# Fitting a minibinder to dephospho-CoA kinase

The binder covers a mostly helical surface of dephospho-CoA kinase from Bacteroidota, where hydrophobic side chains lie among lysines and a few acidic residues. It is a 78-residue minibinder that initially meets this surface with its third and fourth helices and nearby loops.

Target sequence: MISLLKRNKINMFIVGITGGIGSGKSFVSAIFRHLGIPIFDADSEAKLLMSRNLTVKNKLIGVLGKDTILQDGSLNKKFIAAIIFNDKSKLQEVNNIVHPATLNAFKNWAQNQKSNYVLFESAILFESKSNEVTDVVITVTAPENIRIQRVIKRDGSIKQKVLQRMNQQWSENEKKGKADYIIINNEKKMLLPQILKIHTLINKKRSDNF

Starting binder: MKITREEFREILEEVFKDDEASSFASLFDALLDDEEFQVVSSAVKKWIENSDDDDDKEAEDLIKGFYFIFILFGDDDD

Folding the sequences together gives this model.
Amino acid sequence: MISLLKRNKINMFIVGITGGIGSGKSFVSAIFRHLGIPIFDADSEAKLLMSRNLTVKNKLIGVLGKDTILQDGSLNKKFIAAIIFNDKSKLQEVNNIVHPATLNAFKNWAQNQKSNYVLFESAILFESKSNEVTDVVITVTAPENIRIQRVIKRDGSIKQKVLQRMNQQWSENEKKGKADYIIINNEKKMLLPQILKIHTLINKKRSDNF
Amino acid sequence: MKITREEFREILEEVFKDDEASSFASLFDALLDDEEFQVVSSAVKKWIENSDDDDDKEAEDLIKGFYFIFILFGDDDD
Repeated sequence: MISLLKRNKINMFIVGITGGIGSGKSFVSAIFRHLGIPIFDADSEAKLLMSRNLTVKNKLIGVLGKDTILQDGSLNKKFIAAIIFNDKSKLQEVNNIVHPATLNAFKNWAQNQKSNYVLFESAILFESKSNEVTDVVITVTAPENIRIQRVIKRDGSIKQKVLQRMNQQWSENEKKGKADYIIINNEKKMLLPQILKIHTLINKKRSDNF
Repeated sequence: MKITREEFREILEEVFKDDEASSFASLFDALLDDEEFQVVSSAVKKWIENSDDDDDKEAEDLIKGFYFIFILFGDDDD
């Protein structure tokens, strides 16, 4: 079953791809890109819209104040973060500006793509409810024992170890239960056979519904 | 007054289960420098201390805010 209730205005088969930090989601997406599949990075686009799109930028300044954008045009990240945690209504207003703008950018981008399907890439696809705009979801998982393996490089490895533990924030079982397809990124299974199998299944599922 | 990273984890444990609190604390550790951490963690602490909502509602609202920490500070190439 594919729900079209949230995307009835987009004529494109939309595949969400997500995974916890350290799962290898971006590497898997790069392999799909090599197969010719267009990728939309939702989080990067949201950030760019906030700092560079005049309509979004002006709406954010109207909600958060003149200090939202630094003199060099970049986002005042600390200022924005402090406000949204001090005022729940401001968080809601920012969401109501950014989420629709990101989805509109995605719609316009997707309509111009020449492909059987596109990927919507987000590390927090489920947590942000962005999965509601997708037809199917791929979750990339790396078993915890592999992600916890220590890296010998001491200075770089501290941040990487912290990021690897972030995956527990999004329960692996919960993500598996919500996903249509799972890619296992471990030392034992090759990624390309898994990706090629899912690519075939997605094209079949697209055929059945388009 | 400064909030240590351990104190921040303890504050998150008032709303989230231990493994979830540790995961969110790790997100802050990975994405925020010390100055950013102090600003944002102080705001989150005040949110938790002043909330009248039950833990489930408060956790949902905080996750929506933590999403913005991830997109604002994560994968930053500027």

At the outset, binder F68 rests among target M50, I84, L91, V94, N95 and V98, while several binder side chains gather around target F85. Nothing here is measured in a lab: structures and outcomes alike are computed predictions.

## 1. L62N

In binder helix 4, L62 lies against target F85. What happens when it becomes asparagine?

Predicted binding is greatly reduced relative to the start, and the binder cannot be placed reliably. A polar amide is probably a poor replacement for leucine beside an aromatic ring. L62 stays.

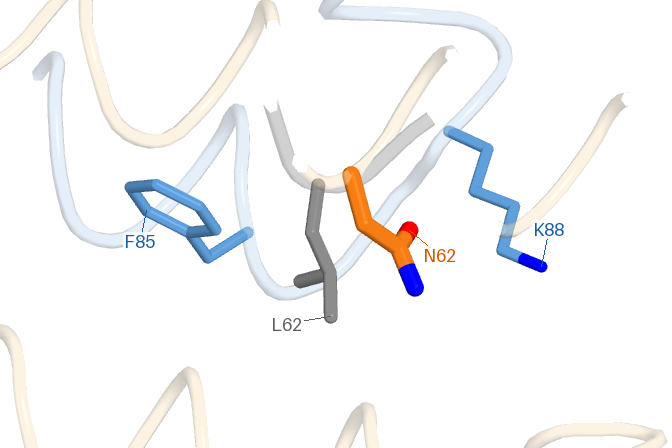
L62N is shown near target F85 and K88, with the old side chain gray, the new one orange and target residues blue. Dashes in these pictures mark polar contacts in a single prediction; the text follows the consensus of the predictions, so the two can differ.

## 2. D19E, K64I and I71L

Binder D19, in helix 2, has no steady partner; in helix 4, K64 grazes target L91 and N95, and I71 meets target D43. How do these substitutions fare together?

The design outperforms the start in silico and becomes the best design so far, carrying all three forward. The binder shifts: E19 reaches target E144, I64 rests on target L91, N95 and E127, and L71 spans target D43, A46, K47 and M50. Broader hydrophobic contact may explain the gain, though no single substitution can be credited.

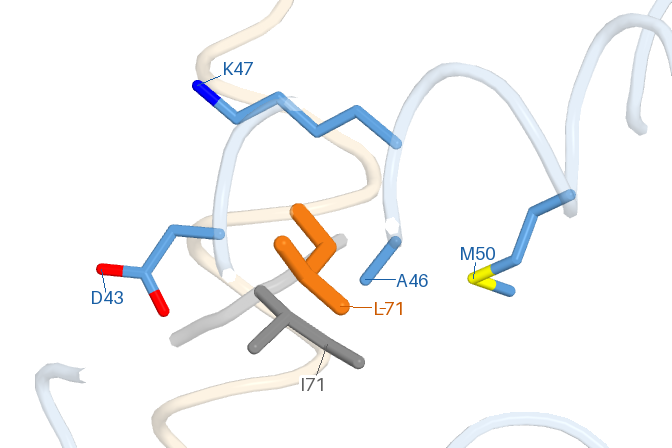
I71L is shown with target D43, A46, K47 and M50.

## 3. D18S, S23D and G74A

Binder D18 and S23, in helix 2, make no lasting contact, and G74 in helix 4 only brushes target K47. Does changing them matter?

The design comes out far behind in the prediction and is dropped. D23 meets target G22 in a shifted pose, and binder D53 loses its salt bridge to target K88. The new carboxylate might encourage that movement, but the cause is not isolated.

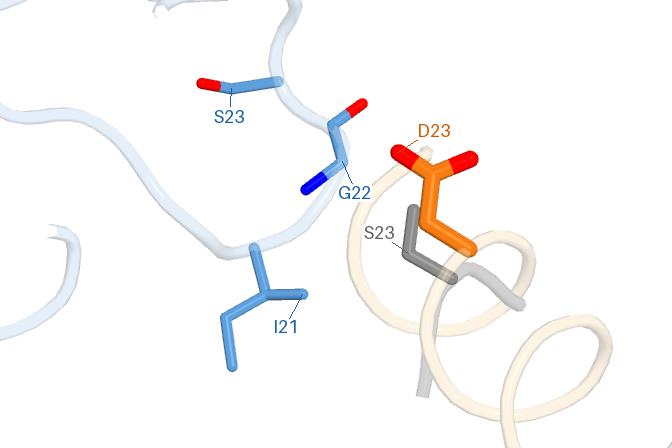
S23D appears beside target I21, G22 and S23.

## 4. L72E

In helix 4, binder L72 leans on target K77 and I80, and its backbone hydrogen-bonds to that lysine. How does glutamate do here?

It is predicted to be very harmful, leaving no dependable pose, so leucine stays. Although lysine is positively charged, its long hydrocarbon stem and the nearby isoleucine probably call for a nonpolar partner.

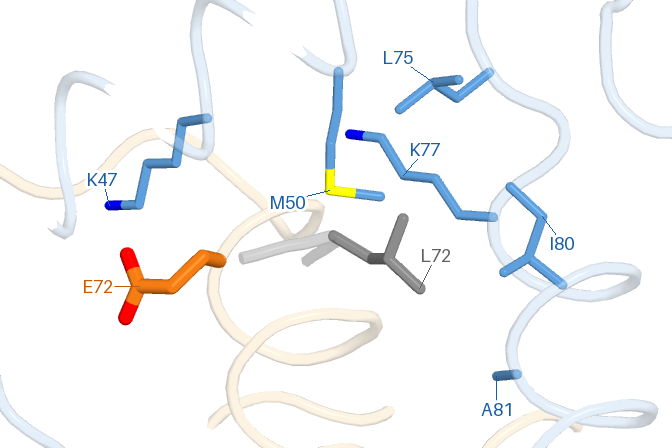
L72E is shown among target residues including K77 and I80.

## 5. D61G

Binder D61, in helix 4, only skims target L91. What follows from removing its side chain?

The design underperforms in silico and is set aside. G61 still skims that leucine in a shifted pose, so the contacts explain little. Glycine's flexibility may loosen the helix.

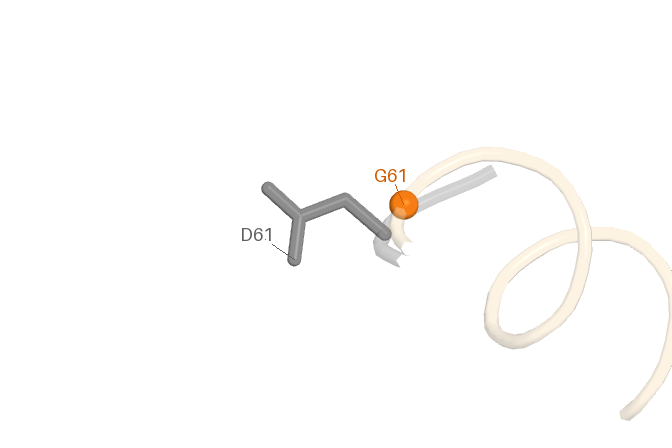
D61G is shown on the binder.

## 6. I63Y, G65W and I69Y

Along binder helix 4, I63 contacts target E127, G65 lightly touches target I84, F85 and L91, and I69 meets target F85. What if all three become aromatic?

Predicted binding is sharply reduced, and none is kept. The tyrosines retain the old partners, while W65 presses on target F85 and L91 and hydrogen-bonds to the F85 backbone. However, the binder shifts, its V40 and A43 leave target F85, and its E35 loses a salt bridge to target K78. The added bulk may pry helix 3 away.

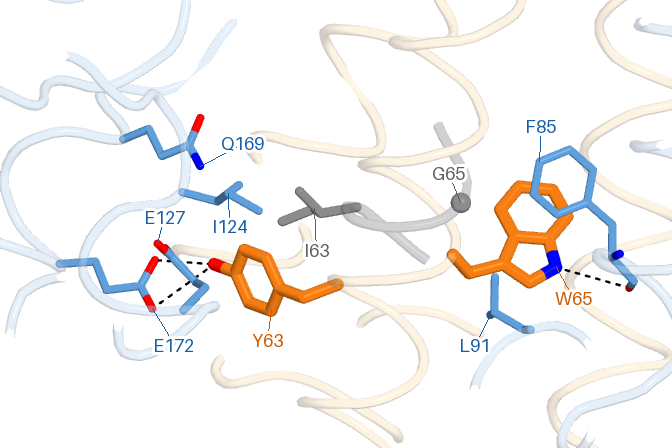
G65W and I63Y appear with target residues including F85, L91 and E127.

## 7. E19D, L27R and F68D

Binder E19 and L27, in helix 2, touch target E144 and I21 respectively, while F68 fills the hydrophobic patch around target L91. What do these substitutions do?

The design underperforms badly in silico, has no trustworthy pose and is discarded. Burying an aspartate in place of the ring is a likely cause, although L27R could contribute too.

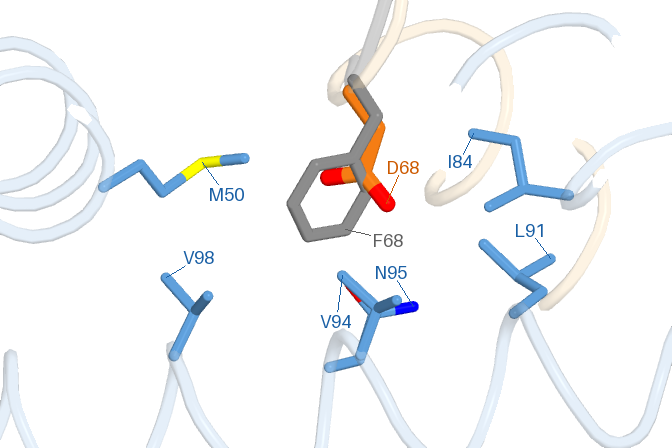
F68D is shown with target M50, I84, L91, V94, N95 and V98.

## 8. K17Q, E36D and S51N

Binder loop residues K17 and S51 graze target E172 and K88 respectively, and E36 in helix 3 grazes target K78. Does altering these contacts change anything?

Predicted binding is essentially unchanged, and the substitutions are not adopted. N51 gains a hydrogen bond to target K88, while Q17 has no steady partner. Such a bond may add little because water competes for it.

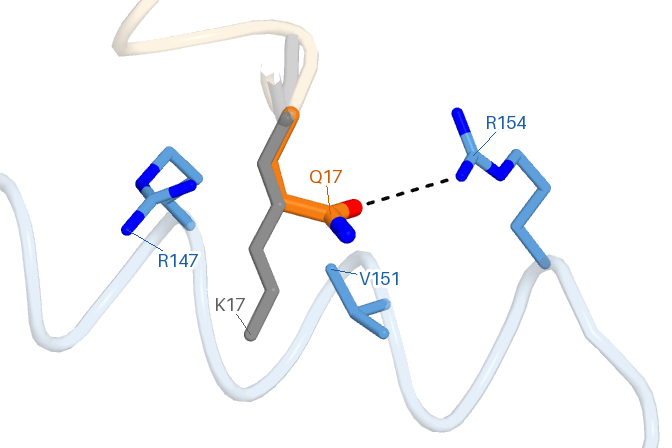
K17Q appears with target R147, V151 and R154.

## 9. E35D, L72F and G74P

Binder E35, in helix 3, forms a salt bridge with target K78, L72 sits on target K77 and I80, and G74 brushes target K47. How does this combination fare?

It falls far behind in the prediction, without a reliable pose, and is rejected. Proline could distort helix 4, phenylalanine could crowd the leucine's site, and aspartate could be too short for the bridge. These effects cannot be separated here.

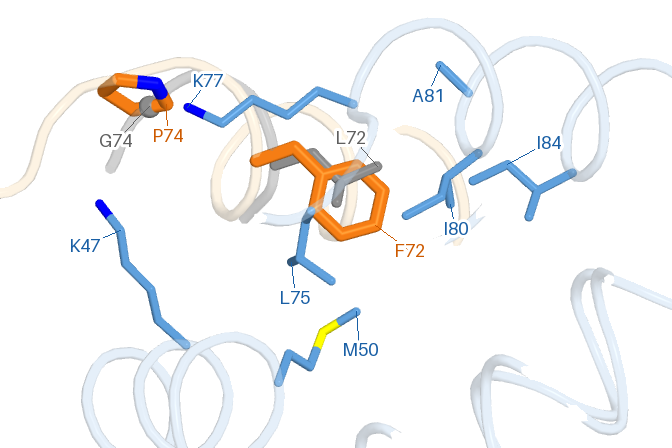
L72F and G74P are shown near target residues including K47, K77 and I80.

## 10. E36Q, A43L and F70D

In binder helix 3, E36 skims target K78 and A43 rests on target F85; in helix 4, F70 just reaches target D43. What comes of replacing them?

The set is predicted to be harmless but is not carried forward. In a shifted pose, L43 covers target A82, F85 and N86, D70 grazes target K47, and Q36 has no steady contact. Position 70 may be tolerant, or gains and losses may cancel.

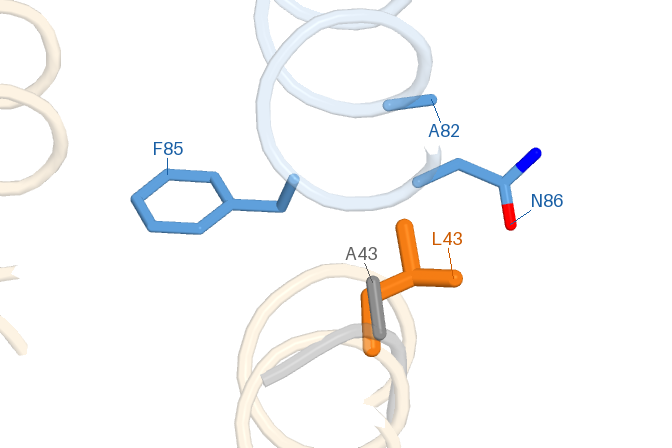
A43L appears beside target A82, F85 and N86.

## 11. E19Q

Binder E19 lies against target E144, another acid. What does removing the binder's charge do?

The design comes out about level in the prediction, so E19 remains. Q19 makes only a glancing contact with target Q169, suggesting that neither the charge nor the old contact counts for much.

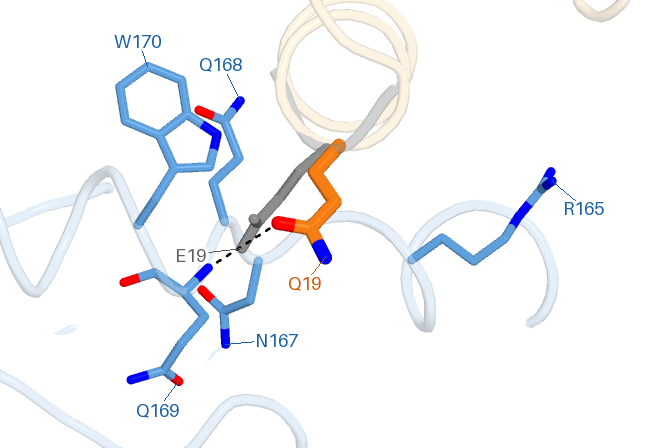
E19Q is shown near target residues including Q168, Q169 and W170.

## 12. V40L

Binder V40, in helix 3, touches target F85. How does the longer leucine fare?

Predicted binding is improved, making this the best design so far. L40 settles on target A81, binder F28 now meets target F85, and the salt bridge to target K78 passes from binder E35 to E36. Leucine's reach probably extends the hydrophobic seam, and it also tends to suit helices better than valine.

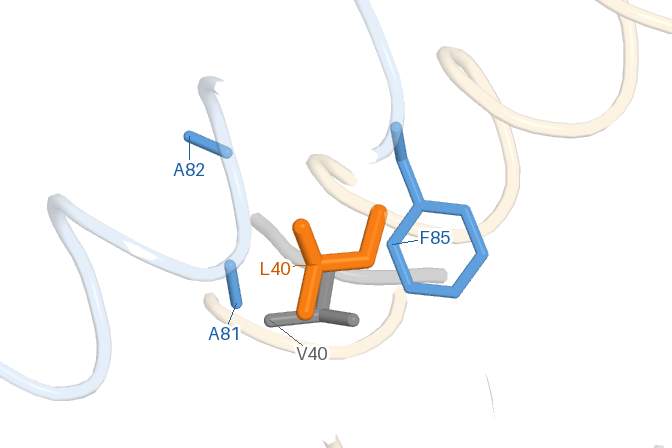
V40L appears with target A81, A82 and F85.

## 13. K17S, E20Q and F68Y

Binder K17 and E20 lack steady partners, whereas F68 occupies the patch around target L91. What happens when all three change?

The design performs about equally in silico and is not retained. Y68 keeps most of the ring's contacts and hydrogen-bonds to target N95. Elsewhere, binder E60 pairs with target K129, and binder I64 leaves target L91. The patch seems to accept either aromatic ring.

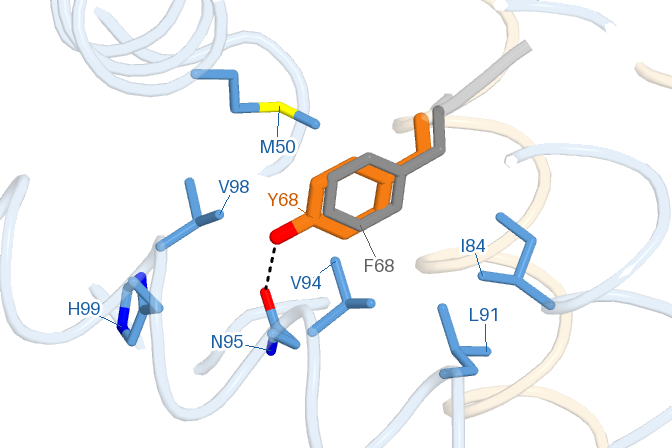
F68Y is shown among target residues including M50, L91, N95 and V98.

## 14. A30F, I63V and G65M

Binder A30, in helix 2, has no regular contact, I63 meets target E127, and G65 skims target I84, F85 and L91. What is the effect of this trio?

It is predicted to be strongly harmful and is dropped. V63 keeps its partner and F30 finds none, while M65 presses on target F85. The pose moves, separating binder F28 from target F85 and breaking the salt bridge to target K78. As with tryptophan, position 65 may lack room.

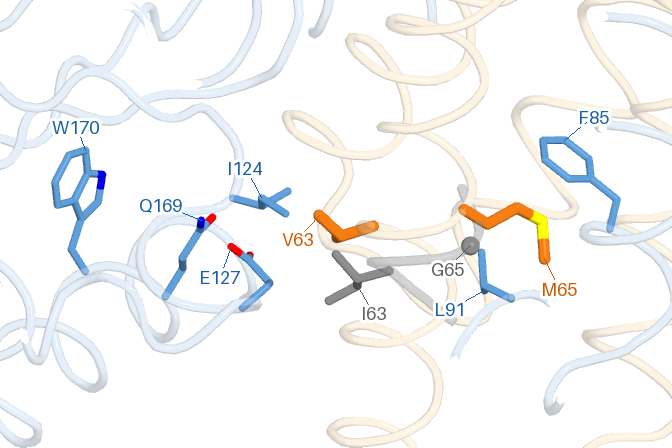
I63V and G65M appear near target residues including F85, L91 and E127.

## 15. A43G

Binder A43 sets its methyl group against target F85. Does that one carbon matter?

Predicted binding is reduced, so alanine stays. G43 only brushes target F85 and N86, though binder E60 gains a salt bridge to target K129. Lost packing and a more flexible helix are plausible reasons, both consistent with the earlier tolerance of leucine.

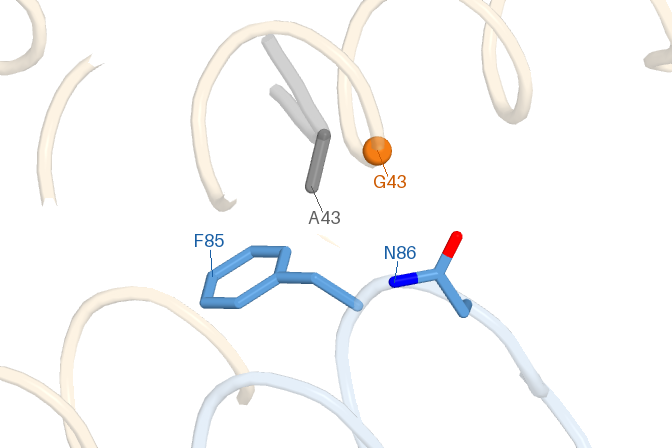
A43G is shown beside target F85 and N86.

## 16. W47L, D61T and G65V

Binder W47, in helix 3, spans target F85, K88 and L91; D61 now hydrogen-bonds to target Q92; and G65 grazes the area around target F85. How do their replacements perform?

The design underperforms by a wide margin in silico and is not kept. L47 and T61 contact only target K88, V65 meets target F85, and binder F28 and V44 lose that ring as the pose shifts. Losing tryptophan's broad face and crowding position 65 may both contribute.

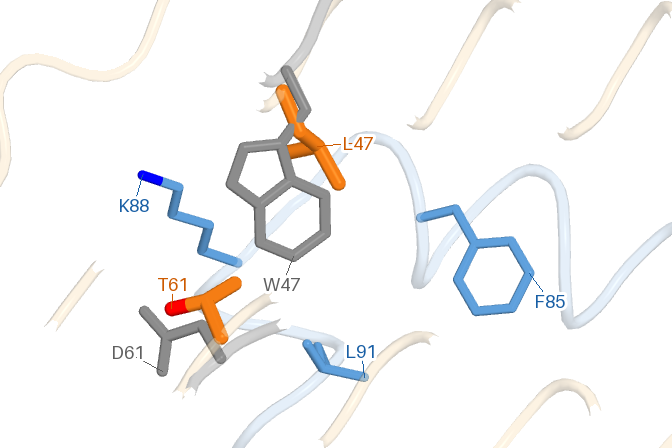
W47L and D61T appear with target F85, K88 and L91.

## 17. L31E, L72V and D76T

Binder L31 in helix 2 and D76 in the tail have no stable partners, while L72 lies on target K77 and I80. Where do these substitutions leave the design?

It lands far behind in the prediction and is discarded. V72 still touches target K77 but loses the backbone hydrogen bond and target I80, and the shifted binder's F68 leaves target I84. Valine may be too short, though E31, still without a partner, might also disturb the binder's fold.

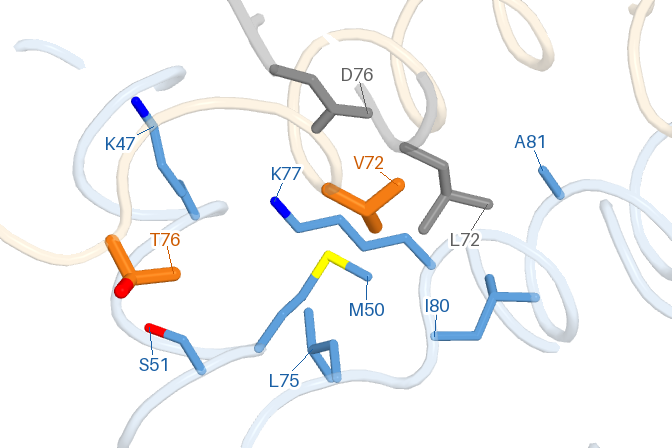
L72V and D76T are shown near target residues including K47, K77 and I80.

## What the predictions favor

The best design overall carries D19E, V40L, K64I and I71L. It far outperforms the start in silico, with a confidently predicted interface.

Final binder: MKITREEFREILEEVFKDEEASSFASLFDALLDDEEFQVLSSAVKKWIENSDDDDDKEAEDLIIGFYFIFLLFGDDDD

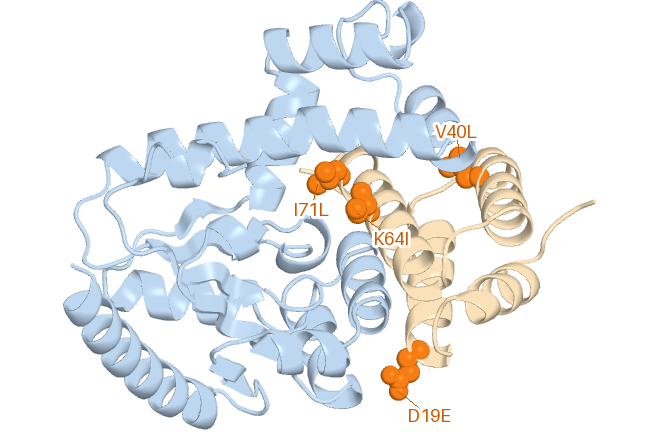
The final complex is shown with the target pale blue, the binder pale orange and side chains that differ from the start as orange spheres.

The predictions favor a hydrophobic cradle for target F85, built from binder F28, A43, V44, W47 and I69, with L40 alongside on target A81. They also favor phenylalanine or tyrosine at binder position 68 and leucine at 72, against target K77 and I80. Binder I64 and L71 widen the nonpolar face, although their predicted benefit is seen only jointly with D19E.

Polar substitutions at binder positions 17, 19, 36 and 51 appear to matter little. The substitutions to avoid on their own evidence are asparagine at 62, glutamate at 72, and glycine at 43 or 61. Binder G65 is probably best left small: every design that enlarges it falls far behind in the prediction, though always with other substitutions present.